Substitutions in an antibody Fv against a Mesorhizobium stress tolerance protein

The target is a NirD/YgiW/YdeI family stress tolerance protein from Mesorhizobium sp. YM1C-6-2, or possibly one domain of it: MHSSLGSVQSNVTIVEQARTARVGSRVSLTGSLKKEVRRAQYLFRDATGDIRVRIERKFWRGPEVTSTTVLQLRGKVETDVRGRFVDVYYFRILD

The starting Fv, numbered sequentially along each chain: VH: EVQLVESGGGLIQPGGSLRLSCVVSGFTFSNNFMSWIRQAPGKGLEWVSVILVSGSTLYADSVKGRFTISRDSSQNTLYLQMNSLRAEDTAVYYCARHDWTLDAWGQGTLVTVSS VL: DIQMTQSPSPLSASVGDRVTITCQASQDIDDDLNWYQQKPGKAPKLLIHDATKLQAGVPSRFSGSGSGTDFTFTISSLQPEDIATYYCQQANKSPITFGGGTKVEIK

Predicted starting complex, target first:
């Protein structure tokens, strides 16, 4: 039990949870990118499934990311005309 | 470099229990998905379990309820607790790095379940 | 679960031969296919991921092709050190599943 008053800690940490989380939910996911499906939009996956993510080009400043690269991302569940996605605001390549 | 070393295998009777260990080095253990794969003597490869970076776990149907994957990141060690062992669990058990594409493997440890 | 069927098994060939192994998935797996080499008494080693992409340090005589349900693994000129069992593995849907293996021998 944590004692921080007024704090809400995100508990969406796997793709399966993100697929059903409320719009506006914050997520912290670890997995890999499968493929680009649209400009700046990718299919992201872990062992529990896949989900569309939006990663702005400004985050692509490091080494090339491949389908075997393990990524940590943080984002917010959003919707558009194509349905649910995660809008990424933090992205890190893991060792 | 990257090393994975399994231990804890042995001969056990049906219904018995064993705990396998996999000590890793050469990469950041807590940043990686880790899997157990097994191979019955003279047979092919079968996925057993994976632990995600989040700590969530998945199991093959054949071992659900009997096996538990876990880790101790401070010791860079992956575990497989195997309970209610059956003859068909006889295999070399490998630990491997990642979930979808297993890019590093240990040498394996043999588990024999025999009356 | 996705079933993976490999052929031939076993396979005998001479040094220098072109060797071809096929792998068929029971459903469309896109390009989510990996190939492993397992030498006798050793753990499997990843050679190819995403159907066609060689792991670093893997000799260029190894290659992979295919997508969907039908995949091919090729050794362009068989070497004595290539004696091993080769496995395909789908990486499209959990649980990951392996083909039955193809044992390659020198005749």
């Amino acid at each position: 039990m944590h004692s921080s008053l007024g704090s809400v800690q995100s508990n969406v940490t796997i793709v399966e949870q993100a697929r059903t989380a409320r719009v506006g939910s914050r997520v912290s996911l670890t997995g890999s990118l499968k493929k680009e499906v649209r400009r700046a939009q990718y299919l992201f996956r872990d062992a529990t499934g896949d989900i569309r993510v939006r990663i702005e080009r400004k985050f692509w400043r490091g080494p090339e990311v491949t389908s075997t690269t393990v990524l940590q991302l943080r984002g917010k569940v959003e919707t558009d005309v194509r349905g649910r996605f995660v809008d990424v605001y933090y992205f890190r390549i893991l060792d | 470099e990257v090393q994975l070393v399994e231990s804890g295998g042995g001969l056990i009777q049906p219904g018995g229990s064993l705990r396998l260990s996999c000590v890793v080095s050469g990469f950041t253990f807590s940043n990686n998905f880790m899997s157990w794969i097994r191979q019955a003597p003279g047979k092919g490869l079968e996925w057993v379990s994976v632990i995600l970076v989040s700590g969530s776990t998945l199991y093959a149907d054949s071992v659900k309820g009997r096996f538990t994957i876990s880790r101790d990141s401070s010791q860079n060690t992956l575990y497989l607790q195997m309970n209610s062992l059956r003859a068909e669990d006889t295999a070399v058990y490998y630990c491997a790095r990642h979930d979808w594409t297993l890019d590093a493997w240990g040498q394996g440890t043999l588990v024999t379940v025999s009356s | 679960d996705i079933q993976m069927t490999q052929s031939p098994s076993p396979l005998s060939a001479s040094v220098g031969d072109r060797v071809t192994i096929t792998c068929q998935a029971s459903q469309d797996i896109d390009d989510d296919l990996n190939w492993y080499q397992q030498k006798p008494g050793k753990a499997p080693k990843l050679l190819i991921h995403d159907a066609t992409k060689l792991q670093a340090g893997v000799p260029s005589r190894f290659s992979g092709s295919g997508s969907g349900t039908d995949f091919t693994f090729t050794i362009s000129s068989l070497q004595p050190e290539d004696i091993a069992t080769y496995y395909c593995q789908q990486a499209n849907k959990s649980p990951i599943t392996f083909g039955g293996g193809t044992k390659v021998e020198i005749k």

All structures and binding outcomes here are computed predictions, not measurements.

The first design, light-chain A91G, is predicted to diminish binding sharply. Ala91 in CDR-L3 hydrogen bonds through its backbone to the target's Arg45, whereas the variant cannot be placed reliably on the target. Glycine retains those backbone atoms, so its extra flexibility may be what unsettles the loop.

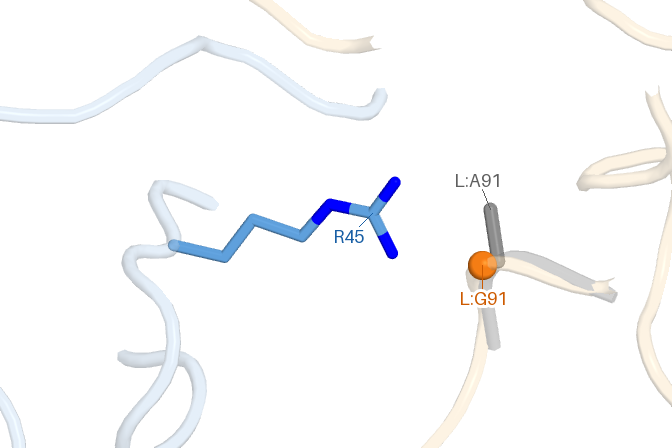
Light-chain A91G beside target Arg45, overlaid on the earlier pose, with the old side chain gray, the new one orange and target residues blue. The close-ups each come from a single predicted structure, whose polar contacts are dashed; the text goes by what most predictions agree on, which may be fewer bonds.

Heavy-chain D99N is predicted to be damaging. Asp99 in CDR-H3 only grazes the target's Asp46 and Ala47, yet asparagine leaves the binding orientation uncertain. Such faint contacts do not explain the loss.

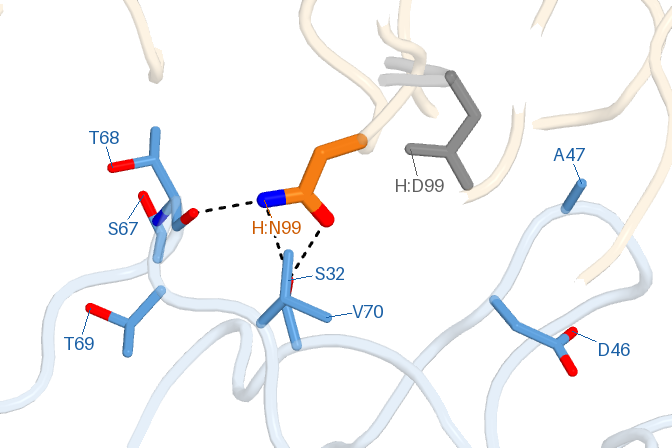
Heavy-chain D99N with target residues including Asp46, Ala47 and Thr68.

Together, light-chain D30S and N92S are predicted to destabilize the complex severely. Asp30 in CDR-L1 forms a salt bridge with the target's Lys35, and Asn92 in CDR-L3 brushes its Arg45. The double variant has no dependable arrangement, and neither substitution can be singled out.

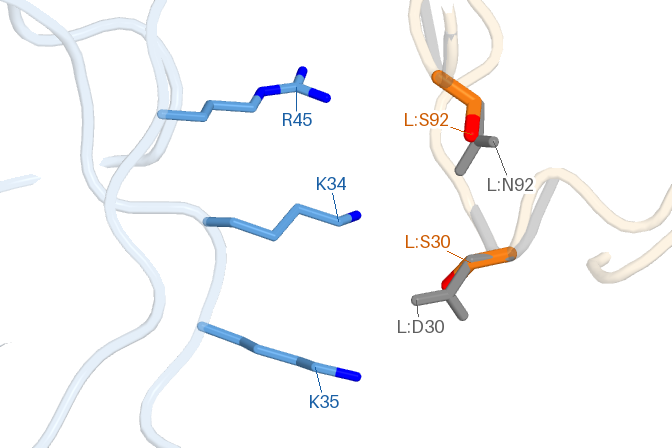
Light-chain D30S and N92S, overlaid on the earlier pose, with target Lys34, Lys35 and Arg45.

Combining heavy-chain L52M with light-chain D32E is predicted to be highly damaging. Leu52 in CDR-H2 rests against the target's Asp46 and Ala47, while Asp32 in CDR-L1 pairs with its Lys34 and Arg45. Both replacements preserve the chemistry but lengthen the side chain, which may spoil the fit, and no clear binding mode emerges.

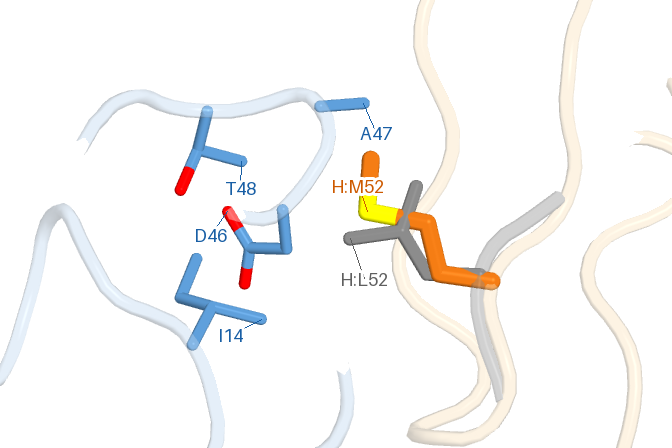
Heavy-chain L52M, overlaid on the earlier pose, with target Ile14, Asp46, Ala47 and Thr48.

Heavy-chain S54V with W100F is predicted to diminish binding greatly. Ser54 in CDR-H2 lies at the fringe of the target's Thr13 and Ile14. Trp100 in CDR-H3 covers target residues Arg45 to Ala47 and hydrogen bonds to the Asp46 backbone. Phenylalanine is smaller and lacks the indole NH, a plausible cost, but the variant's placement is uncertain and valine may share responsibility.

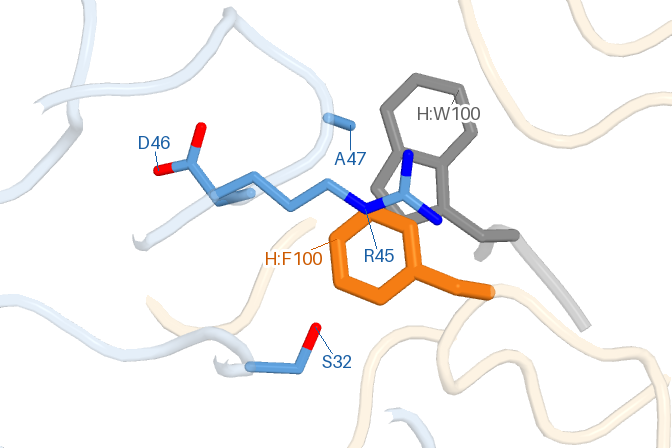
Heavy-chain W100F, overlaid on the earlier pose, with target Ser32, Arg45, Asp46 and Ala47.

Heavy-chain L52G with light-chain D50S is predicted to boost binding substantially. Gly52 gives up leucine's packing, and Ser50 in CDR-L2 trades a hydrogen bond to the target's Ser67 for a glancing contact with its Arg45. The Fv also shifts. Heavy-chain Phe33 now reaches the target's Ile14 and Ala47, and heavy-chain Ser56 hydrogen bonds to its Thr13. In exchange, heavy-chain Leu58 leaves target Ala47 and heavy-chain Trp100 leaves target Asp46. Removing leucine may let the heavy chain settle into a better position, although the substitutions are not tested separately. Both are carried forward in the best design so far.

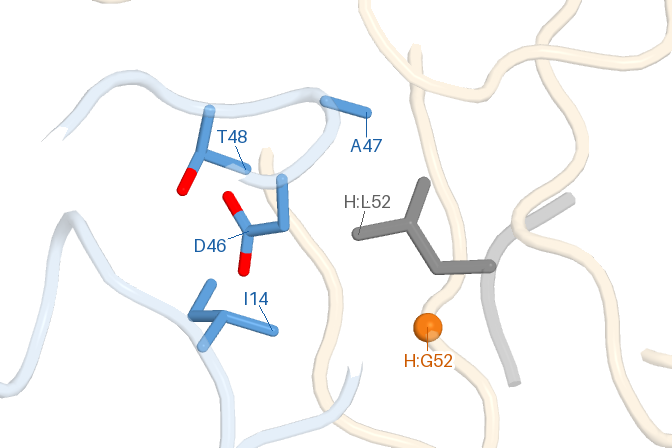
Heavy-chain L52G with target Ile14, Asp46, Ala47 and Thr48.

Adding heavy-chain F33L and light-chain D31Q is predicted to destabilize the complex markedly. Phe33 in CDR-H1 spans the target's Ile14, Thr30, Asp46 and Ala47, but the smaller leucine reaches only Thr30 and Asp46. Neutral Gln31 in CDR-L1 forfeits aspartate's salt bridge to target Lys34, and the light-chain Asn92 backbone loses a hydrogen bond to target Arg19. New packing between heavy-chain Ser56 and target Thr13 apparently cannot compensate.

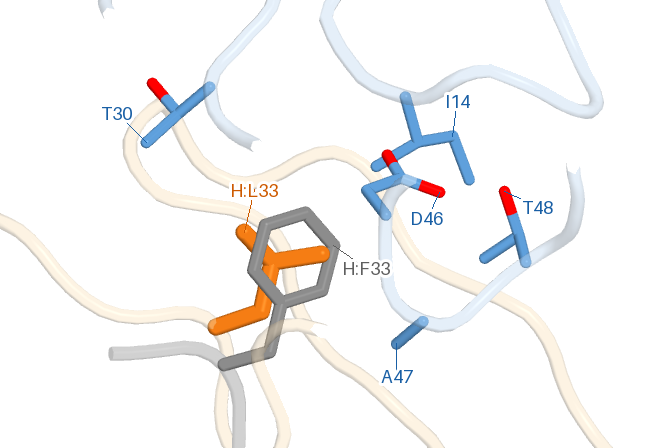
Heavy-chain F33L with target Ile14, Thr30, Asp46 and Ala47.

Heavy-chain F33R alone is predicted to be severely damaging, and no convincing complex is obtained. Although arginine could in principle pair with the target's Asp46, a flexible, charged side chain probably replaces the flat ring poorly against the nonpolar surfaces of target Ile14 and Ala47.

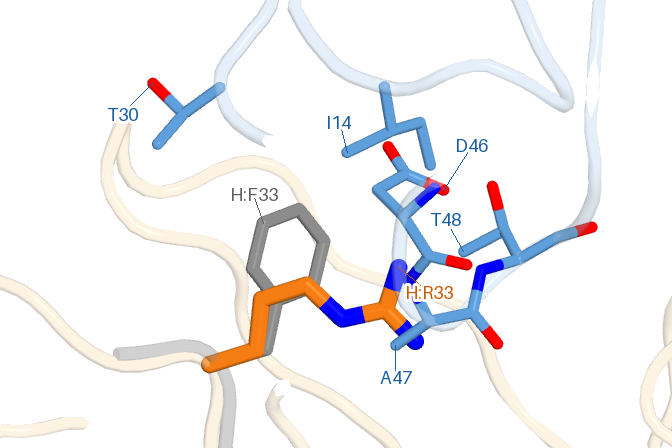
Heavy-chain F33R, overlaid on the earlier pose, with target Ile14, Thr30, Asp46 and Ala47.

Pairing heavy-chain F33Y with light-chain N92D is predicted to diminish binding steeply. Tyrosine keeps the ring's packing and adds hydrogen bonds to the target's Asp46 and Thr30 backbone. Asp92, however, loses the backbone hydrogen bond to target Arg19 and brings negative charge near target Asp50. That repulsion, or the cost of burying a hydroxyl, may outweigh the added bonds.

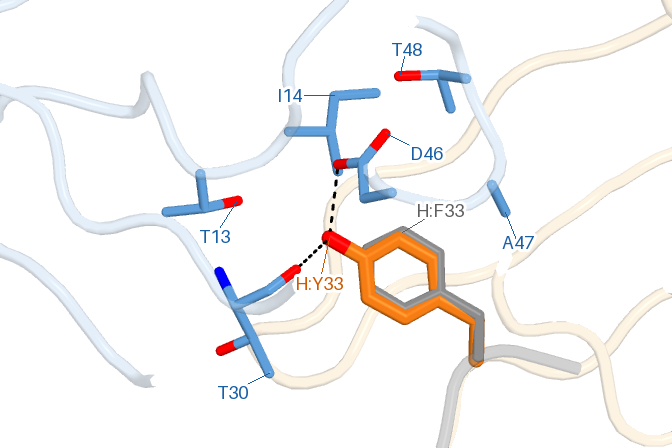
Heavy-chain F33Y with target residues including Ile14, Thr30, Asp46 and Ala47.

The light-chain substitutions D32N and S50D are predicted to stabilize the complex. In the shifted pose, Asp32 pairs with the target's Lys34 but also sits near the target's own Asp50. Asparagine holds Lys34 by a hydrogen bond without that like-charge encounter. Meanwhile, the aspartate restored at light-chain position 50 forms a salt bridge with target Arg45. Negative charge thus seems better placed, and both substitutions join the best design so far.

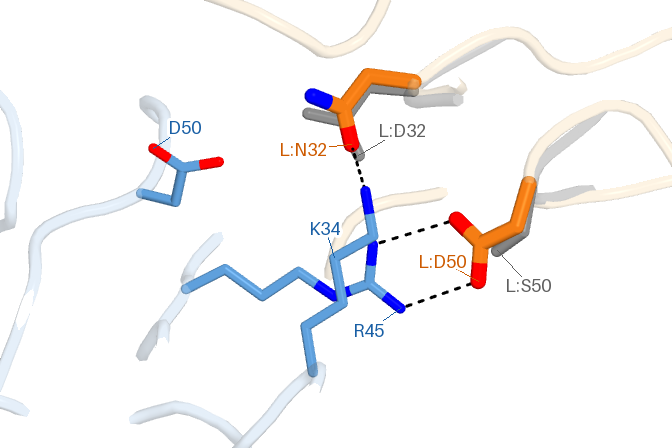
Light-chain D32N and S50D with target Lys34, Arg45 and Asp50.

Heavy-chain D99S is predicted to be advantageous and is also retained. Aspartate and serine make the same backbone-to-backbone hydrogen bond with the target's Ala47, so the contacts offer no explanation. Since asparagine fares poorly in the starting design, serine's small size may matter more than its neutrality, though the backgrounds differ.

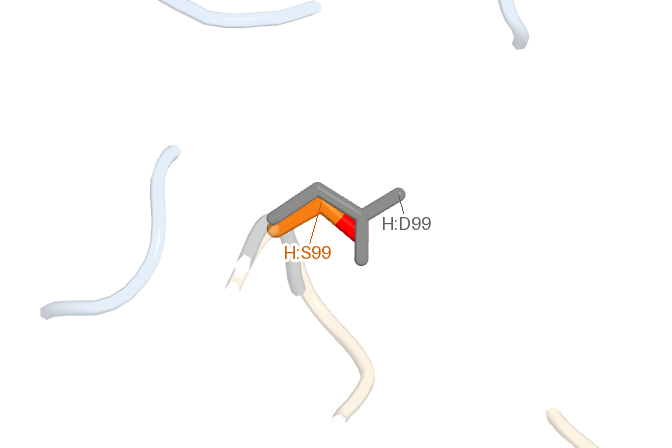
Close-up of heavy-chain D99S, with no target residue near enough to be drawn.

Heavy-chain V50H with light-chain D50W is predicted to destabilize the complex strongly. Val50 in CDR-H2 just reaches the target's Ala47 and Thr48, and light-chain Asp50 supplies the salt bridge to target Arg45. With bulky rings at both sites, the orientation becomes uncertain, perhaps through crowding or loss of the ion pair.

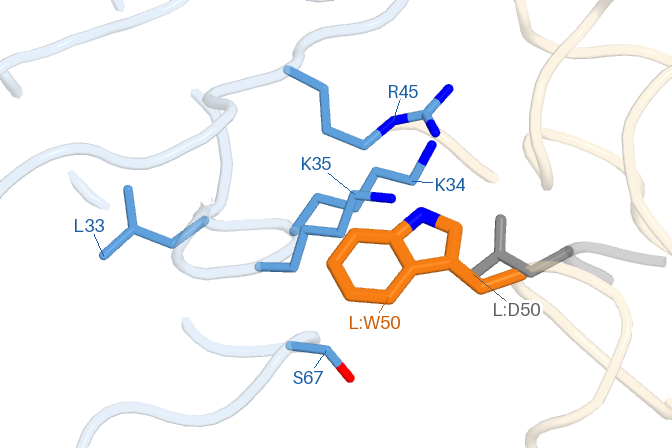
Light-chain D50W with target residues including Lys34, Arg45 and Ser67.

Heavy-chain S56R with light-chain D31I is predicted to be very damaging. Ser56 in CDR-H2 hydrogen bonds to the target's Thr13 and Gln17. Arginine loses those bonds, instead reaching the target's Asn11 backbone and lying against its Ile14 and Gln17. Ile31 touches target Lys34 but cannot balance its charge. Light-chain Asp30 picks up a salt bridge to that lysine, apparently too little to offset the losses.

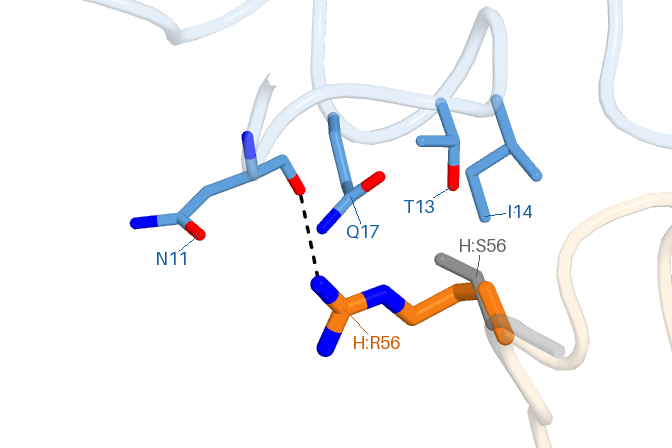
Heavy-chain S56R with target Asn11, Thr13, Ile14 and Gln17.

Light-chain D30E with K93R is predicted to be tolerated, with little net change. Glu30 loses the salt bridge to target Lys35 and approaches the like-charged target Asp50. Arg93 in CDR-L3, replacing a barely engaged lysine, pairs with that aspartate but also lies against the target's positive Arg19. Heavy-chain Trp100 gains contact with target Ser32. Gains and penalties may cancel, and neither substitution is kept.

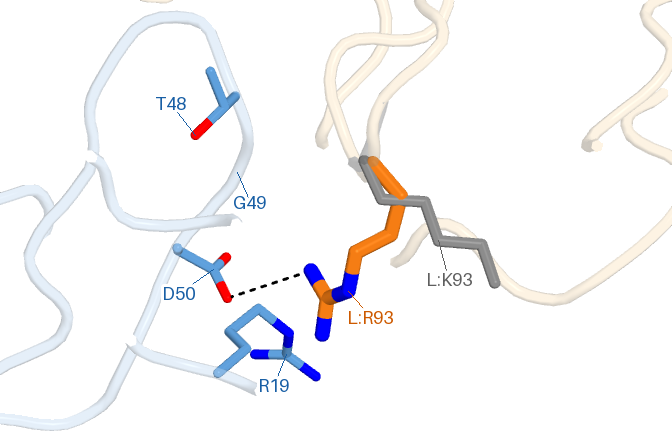
Light-chain K93R with target Arg19, Thr48, Gly49 and Asp50.

Light-chain D30P is predicted to leave binding essentially unchanged and is not adopted. Proline makes no lasting contact with the target, so the salt bridge to target Lys35 appears dispensable in this background. This hints that N92S contributes to the earlier loss seen with D30S, although that design has a different starting pose.

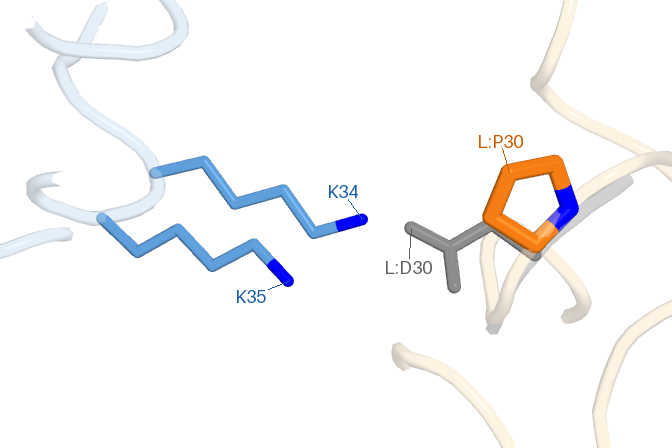
Light-chain D30P with target Lys34 and Lys35.

The best design overall carries heavy-chain L52G and D99S and light-chain D32N, with light-chain position 50 back at aspartate. It has a confidently modelled interface and is predicted to bind far better than the starting Fv.

Its sequence: VH: EVQLVESGGGLIQPGGSLRLSCVVSGFTFSNNFMSWIRQAPGKGLEWVSVIGVSGSTLYADSVKGRFTISRDSSQNTLYLQMNSLRAEDTAVYYCARHSWTLDAWGQGTLVTVSS VL: DIQMTQSPSPLSASVGDRVTITCQASQDIDDNLNWYQQKPGKAPKLLIHDATKLQAGVPSRFSGSGSGTDFTFTISSLQPEDIATYYCQQANKSPITFGGGTKVEIK

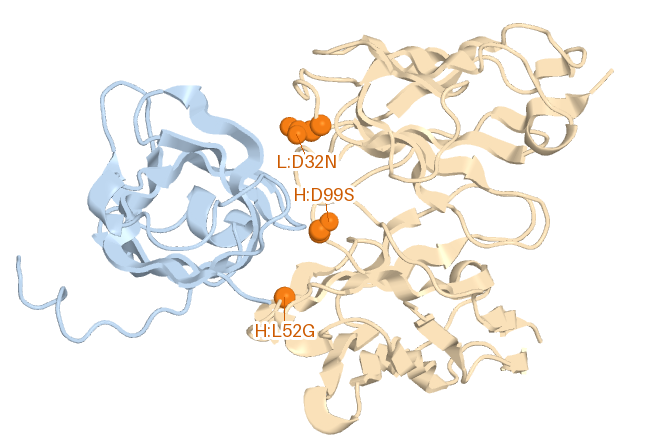
The final complex, with the target pale blue, the binder pale orange and side chains that differ from the start as orange spheres.

On the heavy chain, the predictions favor phenylalanine at position 33, spread across the target's Ile14, Thr30, Asp46 and Ala47, with small residues nearby: glycine at 52, serine at 56 to hydrogen bond with target Thr13 and Gln17, and serine at 99, whose backbone meets target Ala47. They also favor keeping Trp100, which lies against target Arg45 and Thr68.

On the light chain, they favor Asp31 and neutral Asn32 facing the target's Lys34, aspartate at 50 facing its Arg45, and retention of Ala91, while position 30 is more permissive. They disfavor arginine at heavy-chain 33 and glycine at light-chain 91. Less certainly, because the evidence comes from paired substitutions, they argue against bulky replacements in CDR-H2 and against acidic residues at light-chain 32 or 92, close to the target's Asp50.